The target is S-adenosylmethionine decarboxylase proenzyme from Bacillota, possibly a single domain of it.

Target sequence: MRALGRHVLAEVYGCSFEILNDIKKVEEIMVKAALEAGAEIREVCFHKFSPQGVSGVVVISESHLAIHTWPELGYAAVDVFTCGERVNPWDACRYLTEKFKAADVHATEIERGVIEPPQAAAVNL

Starting nanobody, numbered sequentially along the chain: EVQLVESGGGVVQPGGSLRLSCVASRITVSSVMMAWYRQTPGNQRDWLATITSRGILMYADSVKGRFTVSRDNAKNTVYLQMNSLRPEDTALYYCRDVDDDYWGQGTLVTVSS

Predicted complex (target, then binder):
């Protein structure tokens, strides 16, 4: 493994207003998504905004998950950052996509913690 | 209890195609997230493809463009269409109800010359 961690950035669309605006439900889904990925929960911190919206973080031994919801748009921005081989961030991403009742998702994985640049392979020389 | 029964496995040449079926009972396949996994001896099960209750399709990079997941709600069945099969696709294939964490017994796919 070349990088220290895997960071999935997910755009989650067409979600239920009621779910995205319910701080307890959003926390429950994010915690369960972390557990589905095999993570160990350390701490949670969630905040409900007026008139709507939820933001929060689930701290895991293997890094974190984060979310901010726009219930009025049916949209959530989700971060899943994991380290090590036992925790797969895409397991969490797929789980939360289902539980937020998303109609569509666009997600990208970014490598994090590339400490030594890969030596350019001289194989073409 | 939920039962998932896979079928459609078999022996096929490289480049060939197979269609796997997963017939569900005591759940409705359109109400849960369904997924396909595969396993080779001595290894963990690898995720391949997912269809969410809302119909979102997601694929592992290793099968994207070659495999297609779909469902037939009238038959309460989920399918995995596998095209351009390779020897490394040889495995025991499972369907899973992810929401309730139920697994089928698996169907064997062998890709050999």
């Amino acid at each position: 493994m070349r990088a220290l961690g895997r960071h999935v950035l997910a755009e989650v669309y067409g979600c239920s207003f009621e779910i995205l605006n319910d701080i307890k439900k959003v926390e429950e889904i994010m915690v369960k998504a972390a557990l589905e990925a095999g993570a160990e929960i350390r701490e949670v911190c969630f905040h409900k905004f007026s008139p709507q919206g939820v933001s929060g973080v689930v701290v895991i031994s293997e890094s974190h998950l984060a979310i901010h919801t726009w219930p009025e748009l049916g949209y959530a921005a989700v971060d899943v950052f994991t380290c090590g081989e036992r925790v797969n961030p895409w397991d969490a991403c797929r789980y939360l996509t289902e539980k937020f009742k998303a109609a569509d998702v666009h997600a990208t994985e970014i490598e994090r913690g590339v400490i030594e640049p890969p030596q350019a392979a001289a194989v073409n020389l | 209890e939920v039962q998932l029964v896979e079928s459609g496995g078999g022996v096929v040449q490289p480049g060939g195609s197979l269609r796997l079926s997963c017939v569900a009972s005591r759940i409705t396949v359109s109400s849960v997230m369904m997924a396909w996994y595969r396993q080779t001896p001595g290894n963990q099960r690898d995720w391949l493809a997912t269809i969410t209750s809302r119909g979102i399709l997601m694929y592992a990079d290793s099968v994207k463009g070659r495999f297609t997941v779909s469902r037939d709600n009238a038959k309460n069945t989920v399918y995995l269409q596998m095209n351009s099969l390779r020897p490394e696709d040889t495995a025991l294939y499972y369907c899973r109800d992810v929401d309730d964490d139920y697994w089928g017994q698996g169907t064997l796919v062998t890709v050999s010359s």

All structures and binding effects are computed rather than measured, and could be wrong.

Trial 1 mutates the binder's Thr52 to Ala, Ile56 to Val and Asp99 to Glu, which is predicted to make it much worse at holding the target. In the starting design, Thr52 grazes target Thr97 and Glu98, Ile56 lies along target Ala102 to Val105, and Asp99 forms a salt bridge with target Lys99. The variant has no reliable pose, so its contacts cannot explain the loss. The starting design remains the current lead.

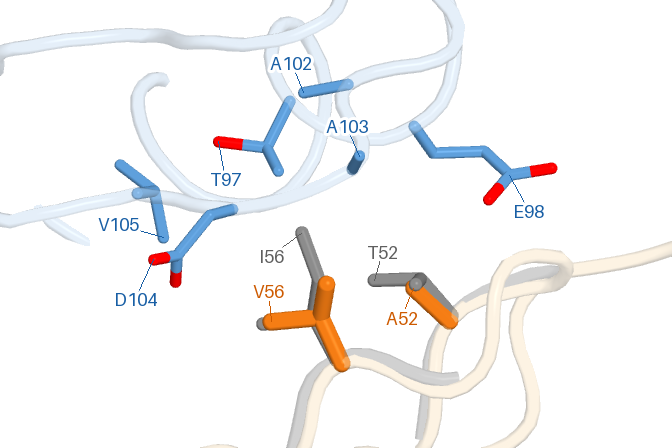
Ile56 to Val and Thr52 to Ala, overlaid on the lead's pose near target Thr97, Glu98 and Ala102 to Val105, with old side chains gray, new ones orange and target residues blue. In every panel, a dashed line is a polar contact in that particular model; the text follows the consensus of the predictions, so the two can differ.

Trial 2 changes Ser31 to Ala, Arg54 to Lys and Asp99 to Glu; predicted binding deteriorates sharply against the current lead. Binder Arg54 hydrogen-bonds to the backbone of target Lys101 and rests against residues 101 to 103. Lysine keeps the charge but lacks the flat guanidinium group and its several hydrogen-bond donors. That may matter, although the variant cannot be placed with confidence.

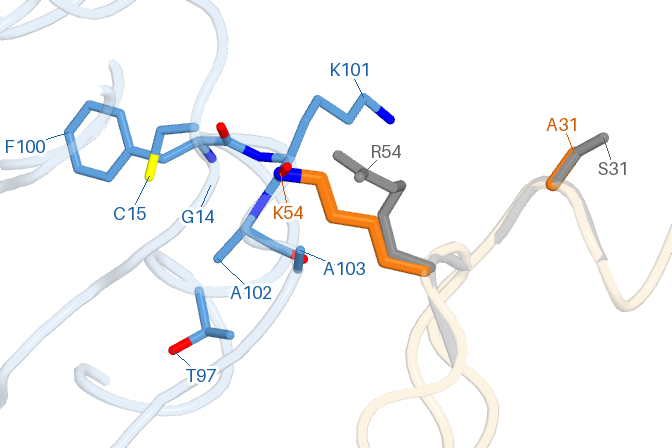
Arg54 to Lys and Ser31 to Ala, overlaid near target Gly14 and Lys101 to Ala103.

The trial 3 variant, with Ser53 to Thr, Arg54 to Thr and Arg96 to Lys, is expected to bind far worse. Binder Ser53 hydrogen-bonds to target Glu98 through both backbone and side chain, while Arg96 pairs with target Glu36. No dependable complex emerges. Branching at 53 and shortening at 54 could disturb neighboring polar contacts of CDR2, the second binding loop.

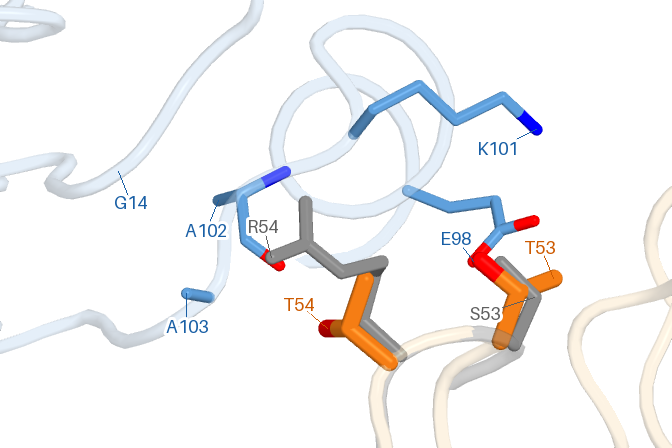
Arg54 to Thr and Ser53 to Thr, overlaid near target Glu98 and Lys101 to Ala103.

All told, Ser31 to Pro, Thr50 to Asp and Asp99 to Arg in trial 4 give much weaker predicted binding. Binder Thr50 touches target Arg94, and Asp99 sits between attraction to target Lys99 and repulsion from target Glu98. Arginine would reverse both relationships, while proline restricts the CDR1 backbone. With the pose uncertain, these effects cannot be separated.

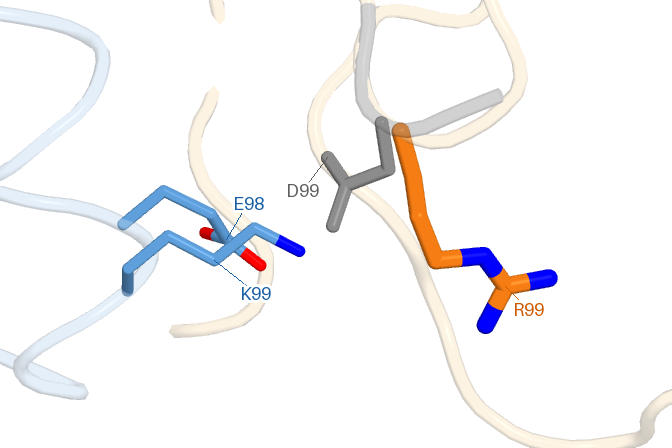
Asp99 to Arg, overlaid near target Glu98 and Lys99.

Once Thr52 to Pro and Asp99 to Tyr are made in trial 5, the modelled interaction is severely undermined. Tyrosine cannot form the salt bridge to target Lys99, and proline may distort the backbone just before binder Ser53 and Arg54. Both explanations are conjectural, since no binding arrangement is well supported.

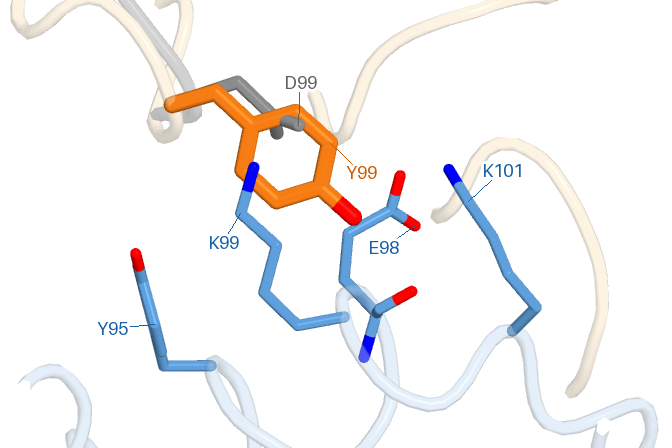
Asp99 to Tyr, overlaid near target Tyr95, Glu98, Lys99 and Lys101.

According to the prediction, Ile56 to Val, Val98 to Ile and Asp99 to Thr make the trial 6 binder much worse at holding the target. The first two mutations each differ by a single carbon, and binder Val98 only brushes target Glu36. Losing the charge that pairs with target Lys99 is a plausible cause, but the model offers no trustworthy pose to check.

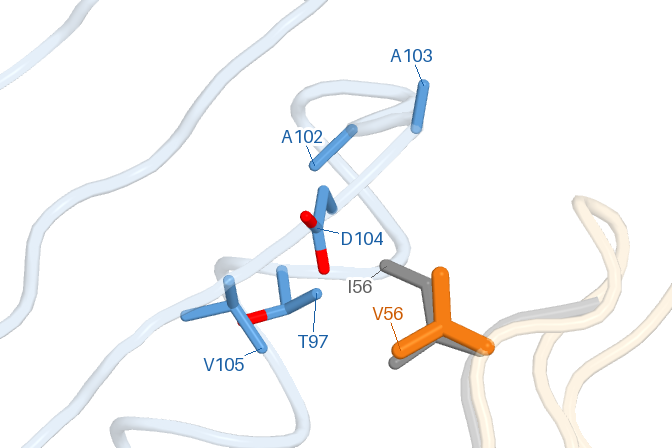
Ile56 to Val, overlaid near target Thr97 and Ala102 to Val105.

Trial 7 introduces Met33 to Pro, Met58 to Phe and Val98 to Ala, and predicted binding improves over the current lead. Binder Met58 contacts only target Arg94, whereas Phe58 also reaches Thr97 and Val105, spanning the target's helix and adjacent strand. A broad, rigid ring plausibly covers this surface better than a flexible methionine. Pro33 keeps the contact with target Glu98 but gives up Arg94, and binder Ile56 gains target Thr97.

Ala98 makes no persistent contact, and the salt bridge from binder Arg96 to target Glu36 disappears, suggesting that it is dispensable. No mutation can be credited alone; all three pass into the new current lead.

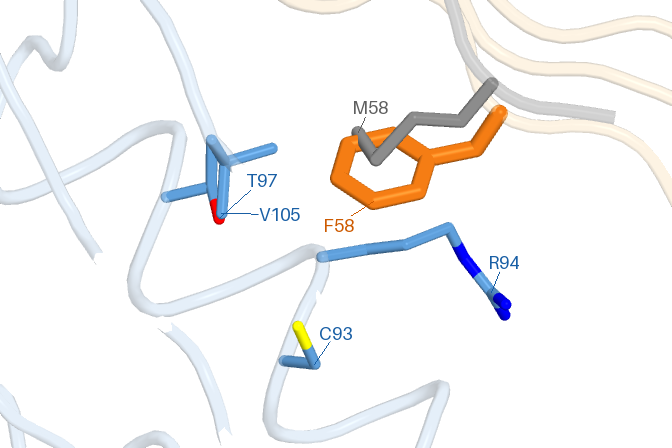
Met58 to Phe, with target Cys93, Arg94, Thr97 and Val105.

The trial 8 variant carries Thr52 to Glu, Ser53 to Glu and Arg54 to Thr, and is predicted to bind far worse. In the current lead, Ser53 hydrogen-bonds to target Glu98 and Lys101. The variant yields no credible complex, perhaps because it brings two carboxylates toward the acidic Glu98 while removing the arginine that grips the target's loop.

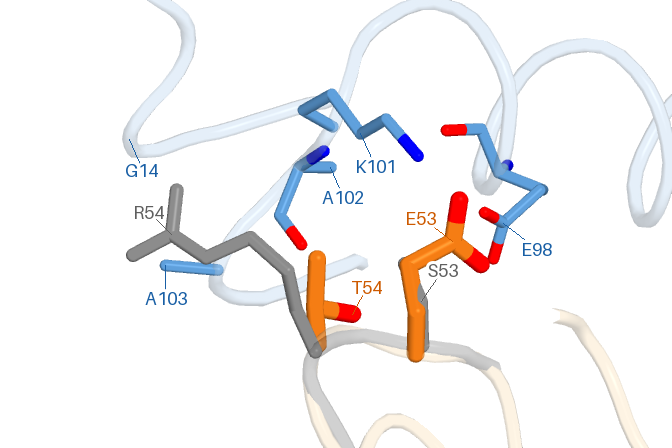
Arg54 to Thr and Ser53 to Glu, overlaid near target Glu98 and Lys101 to Ala103.

Taken together, Thr52 to Gln and Ile56 to Val in trial 9 give stronger predicted binding. Where Thr52 only skims the target helix, Gln52 hydrogen-bonds to the backbone of target Arg94 and to Thr97, and leans against Glu98. Its longer, neutral side chain appears to bridge a gap without adding charge. Val56 retains target Ala103 to Val105 but loses Thr97 and Ala102, and binder Phe58 trades target Thr97 for Trp90.

The new hydrogen bonds are the likelier source of the gain, though they are not tested alone. Val56, also present in trials 1 and 6, is evidently tolerated in this setting. Both mutations join the current lead.

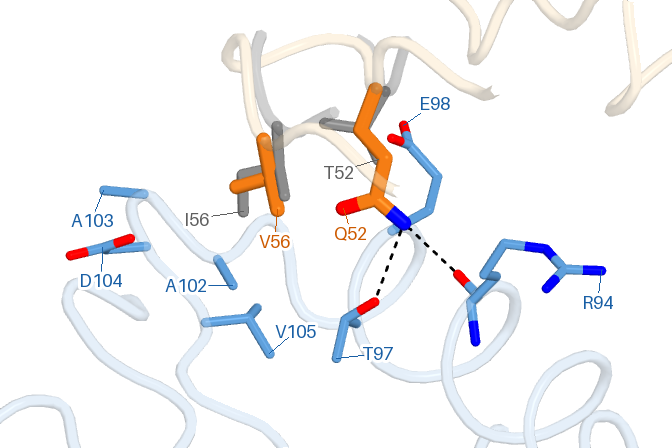
Ile56 to Val and Thr52 to Gln, with target Arg94, Thr97, Glu98 and Ala103 to Val105.

With Gln52 to Met, Phe58 to Leu and Asp99 to Asn in trial 10, the computed interaction is greatly weakened. Methionine cannot reproduce the amide's hydrogen bonds, leucine offers less surface to target Trp90, Arg94 and Val105, and asparagine lacks the charge for target Lys99. Roughly similar shapes seem insufficient, although the pose is unresolved.

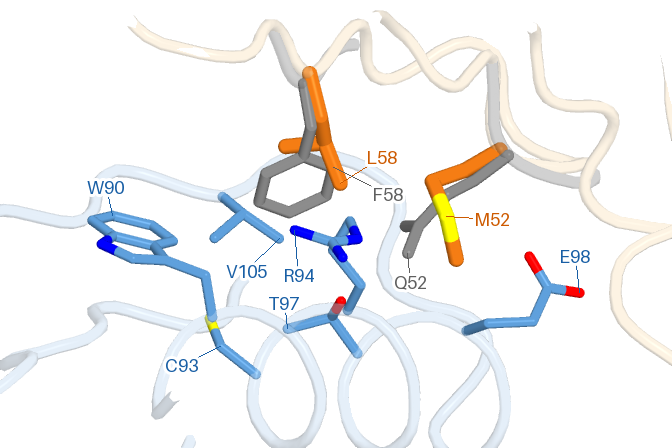
Phe58 to Leu and Gln52 to Met, overlaid near target Trp90, Arg94, Thr97 and Val105.

In trial 11, Thr50 to Tyr and Gln52 to Asp are predicted to leave the binder far less able to hold the target. Binder Thr50 now only grazes target Arg94, but there may be no room for a ring. Aspartate is shorter than glutamine and cannot donate a side-chain hydrogen bond to a backbone carbonyl. No firm pose distinguishes these possibilities.

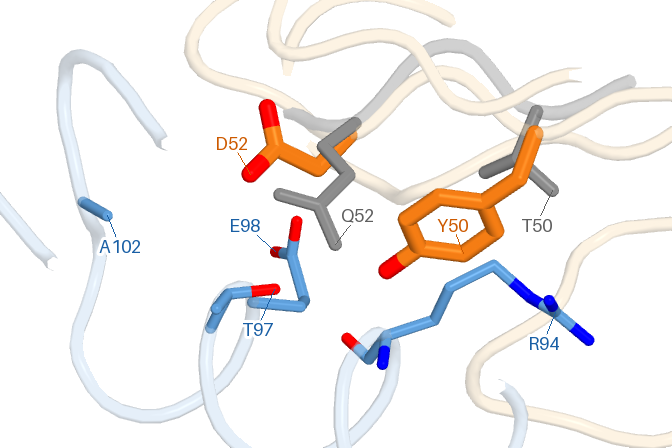
Gln52 to Asp and Thr50 to Tyr, overlaid near target Arg94, Thr97 and Glu98.

Trial 12 combines Ser31 to Arg, Gln52 to Ala and Phe58 to Glu; expected binding falls steeply from that of the current lead. Binder Ser31 is peripheral, just reaching target Lys101. Alanine removes the amide at 52, and glutamate would put a charge against target Trp90 and Val105. Any attraction to target Arg94 apparently fails to compensate, and the placement is unreliable.

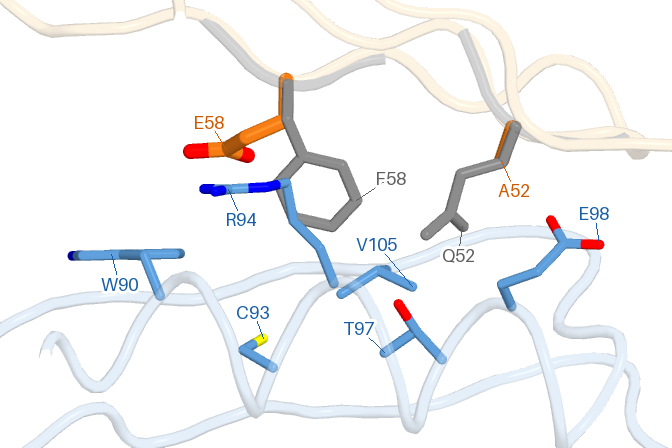
Phe58 to Glu and Gln52 to Ala, overlaid near target Trp90, Arg94, Thr97 and Val105.

The variant with Pro33 to Asn, Thr50 to Asn and Gln52 to Glu, trial 13, binds far worse in the prediction. Glutamate matches glutamine in size but replaces a hydrogen-bond donor with a negative charge beside target Glu98, which binder Pro33 also touches. This mismatch is a reasonable suspect, but the complex is too uncertain to clear either asparagine.

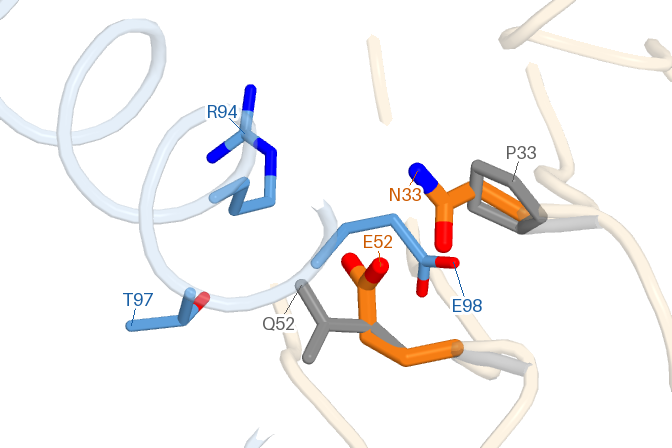
Gln52 to Glu and Pro33 to Asn, overlaid near target Arg94, Thr97 and Glu98.

Overall, Ser53 to Arg, Val56 to Ile and Phe58 to Asn in trial 14 produce much weaker modelled binding. Isoleucine served at 56 in earlier leads, so suspicion falls on the other mutations. Arginine could pair with target Glu98 but may crowd the serine's site, and asparagine is a small, polar replacement for the ring. No convincing pose is found.

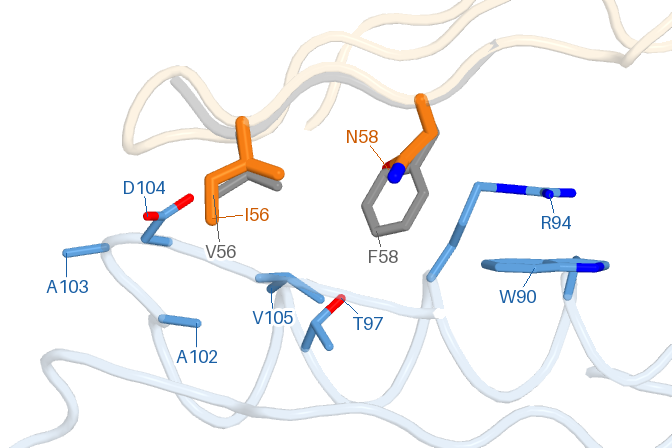
Phe58 to Asn and Val56 to Ile, overlaid near target Trp90, Arg94 and Ala103 to Val105.

After Arg54 to Tyr, Phe58 to Leu and Asp99 to Asn in trial 15, the predicted interaction is badly undermined. In the current lead, Arg54 hydrogen-bonds to the backbones of both target Gly14 and Lys101, which a single tyrosine hydroxyl is unlikely to match. The pose is again undetermined, and the other two mutations, shared with trial 10, could be responsible instead.

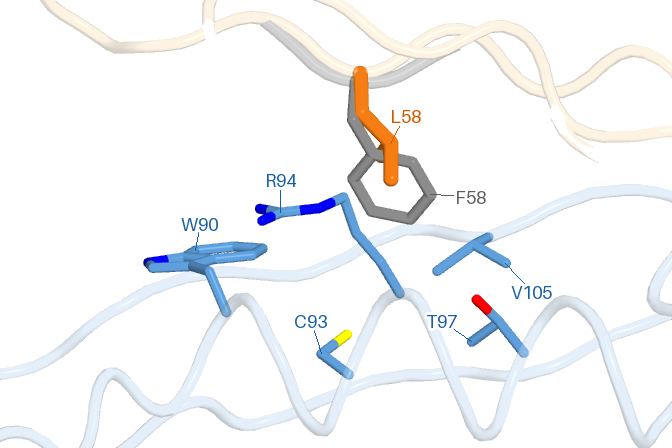
Phe58 to Leu, overlaid near target Trp90, Arg94, Thr97 and Val105.

By the prediction, Pro33 to Met, Gln52 to Thr and Asp100 to Tyr make the trial 16 binder much worse at holding the target. Met33 regains target Arg94, but Thr52 makes only glancing contact and the glutamine's hydrogen bonds vanish. Binder Arg54 loses its bond to target Gly14, and Phe58 loses target Val105. Position 100 has no lasting contact before or after.

Added contacts from binder Thr50 to target Arg94, and from Val56 and Phe58 to target Thr97, do not make up the difference. The result supports a role for Gln52 without isolating it.

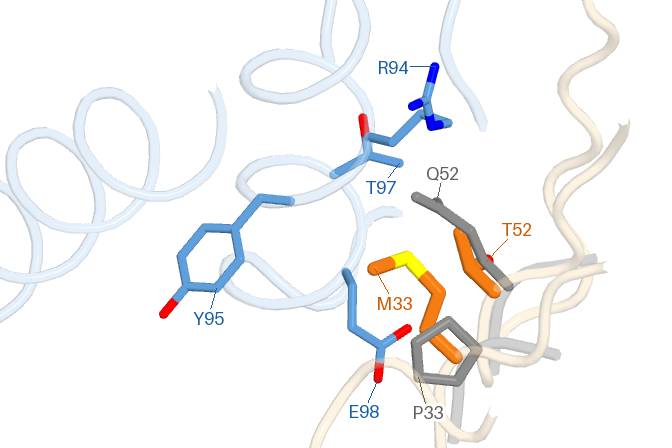
Gln52 to Thr and Pro33 to Met, with target Arg94, Thr97 and Glu98.

Trial 17 makes Pro33 to Asn, Ser53 to Glu and Arg54 to Gln; computed binding declines sharply relative to the current lead. As in trial 8, a carboxylate at 53 would face target Glu98, and glutamine may be too short to link the target's loops as arginine does. The variant has no dependable pose to confirm either idea.

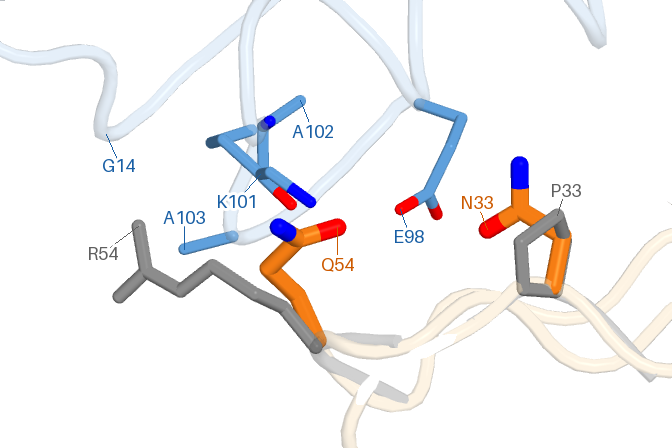
Arg54 to Gln and Pro33 to Asn, overlaid near target Gly14, Glu98 and Lys101 to Ala103.

The trial 18 variant, bearing Pro33 to Lys, Thr50 to Asn and Ser53 to Ile, is expected to bind far worse. Lysine might complement target Glu98, but isoleucine removes the hydroxyl that bonds to it and adds branched bulk. Since the binder cannot be positioned reliably, the cause remains open.

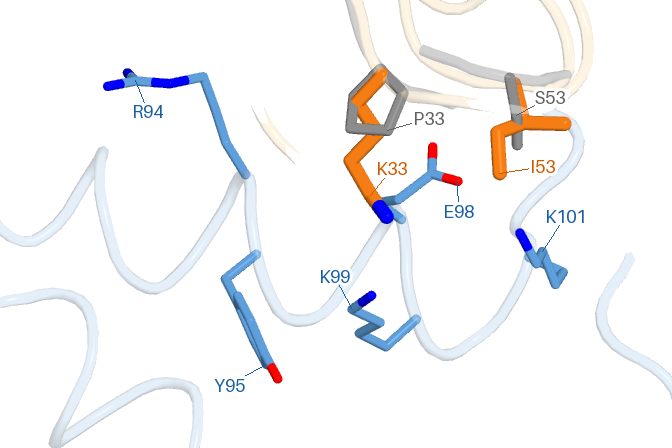
Pro33 to Lys and Ser53 to Ile, overlaid near target Arg94, Glu98 and Lys101.

On balance, Arg54 to Leu and Asp99 to Glu in trial 19 give weaker predicted binding. Leu54 still touches target Lys101 but loses both backbone hydrogen bonds and the contacts with Ala102 and Ala103. Glu99 keeps the salt bridge to target Lys99 and no longer lies close to target Glu98. The loss therefore probably comes from position 54, and it is milder than in the other trials that replace this arginine.

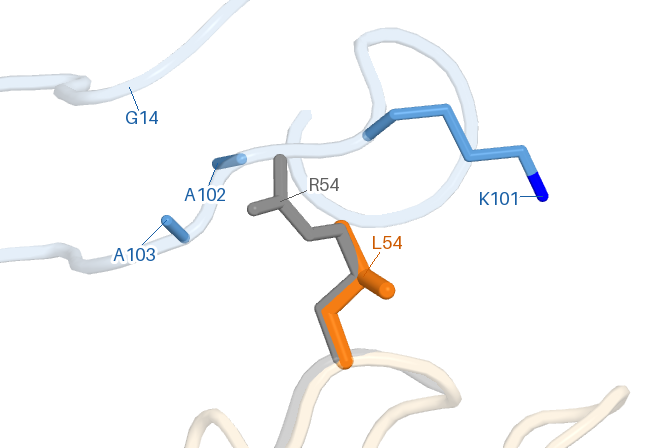
Arg54 to Leu, with target Gly14 and Lys101 to Ala103.

The best design is the trial 9 variant, carrying Met33 to Pro, Thr52 to Gln, Ile56 to Val, Met58 to Phe and Val98 to Ala. It is predicted to bind far better than the start, with a confidently modelled interface.

Final sequence: EVQLVESGGGVVQPGGSLRLSCVASRITVSSVPMAWYRQTPGNQRDWLATIQSRGVLFYADSVKGRFTVSRDNAKNTVYLQMNSLRPEDTALYYCRDADDDYWGQGTLVTVSS

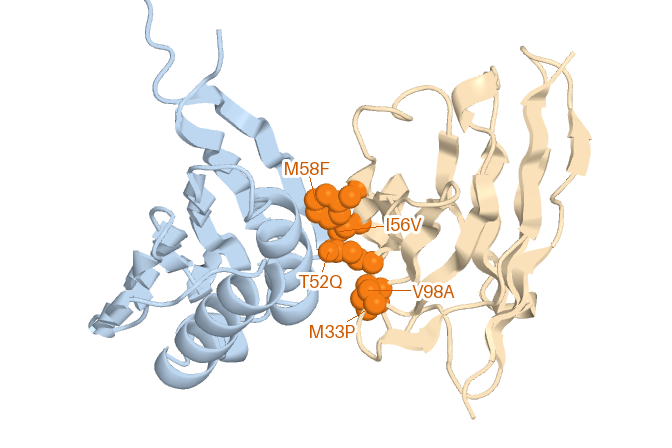
The final complex, with the target pale blue, the binder pale orange and side chains that differ from the start as orange spheres.

The predictions favor a binder whose CDR2 carries the interface across the target's helix, loop and strand from Trp90 to Val105. They favor a long, neutral amide at binder position 52 for target Arg94 and Thr97, a small hydroxyl at 53 for target Glu98, and arginine at 54 for the backbones of target Gly14 and Lys101. Beside these belong a branched aliphatic residue at 56 against the strand and an aromatic ring at 58 against target Trp90, Arg94 and Val105. Support comes from binder Pro33 against target Glu98, framework Trp47 against target Arg94, and an acid at binder position 99 paired with target Lys99.

The predictions disfavor acids at binder positions 52 and 53, bulk at 50 and 53, replacement of Arg54, smaller or polar residues at 58, and loss of the negative charge at 99. Because every trial combines mutations, these preferences remain inferences rather than single-residue tests.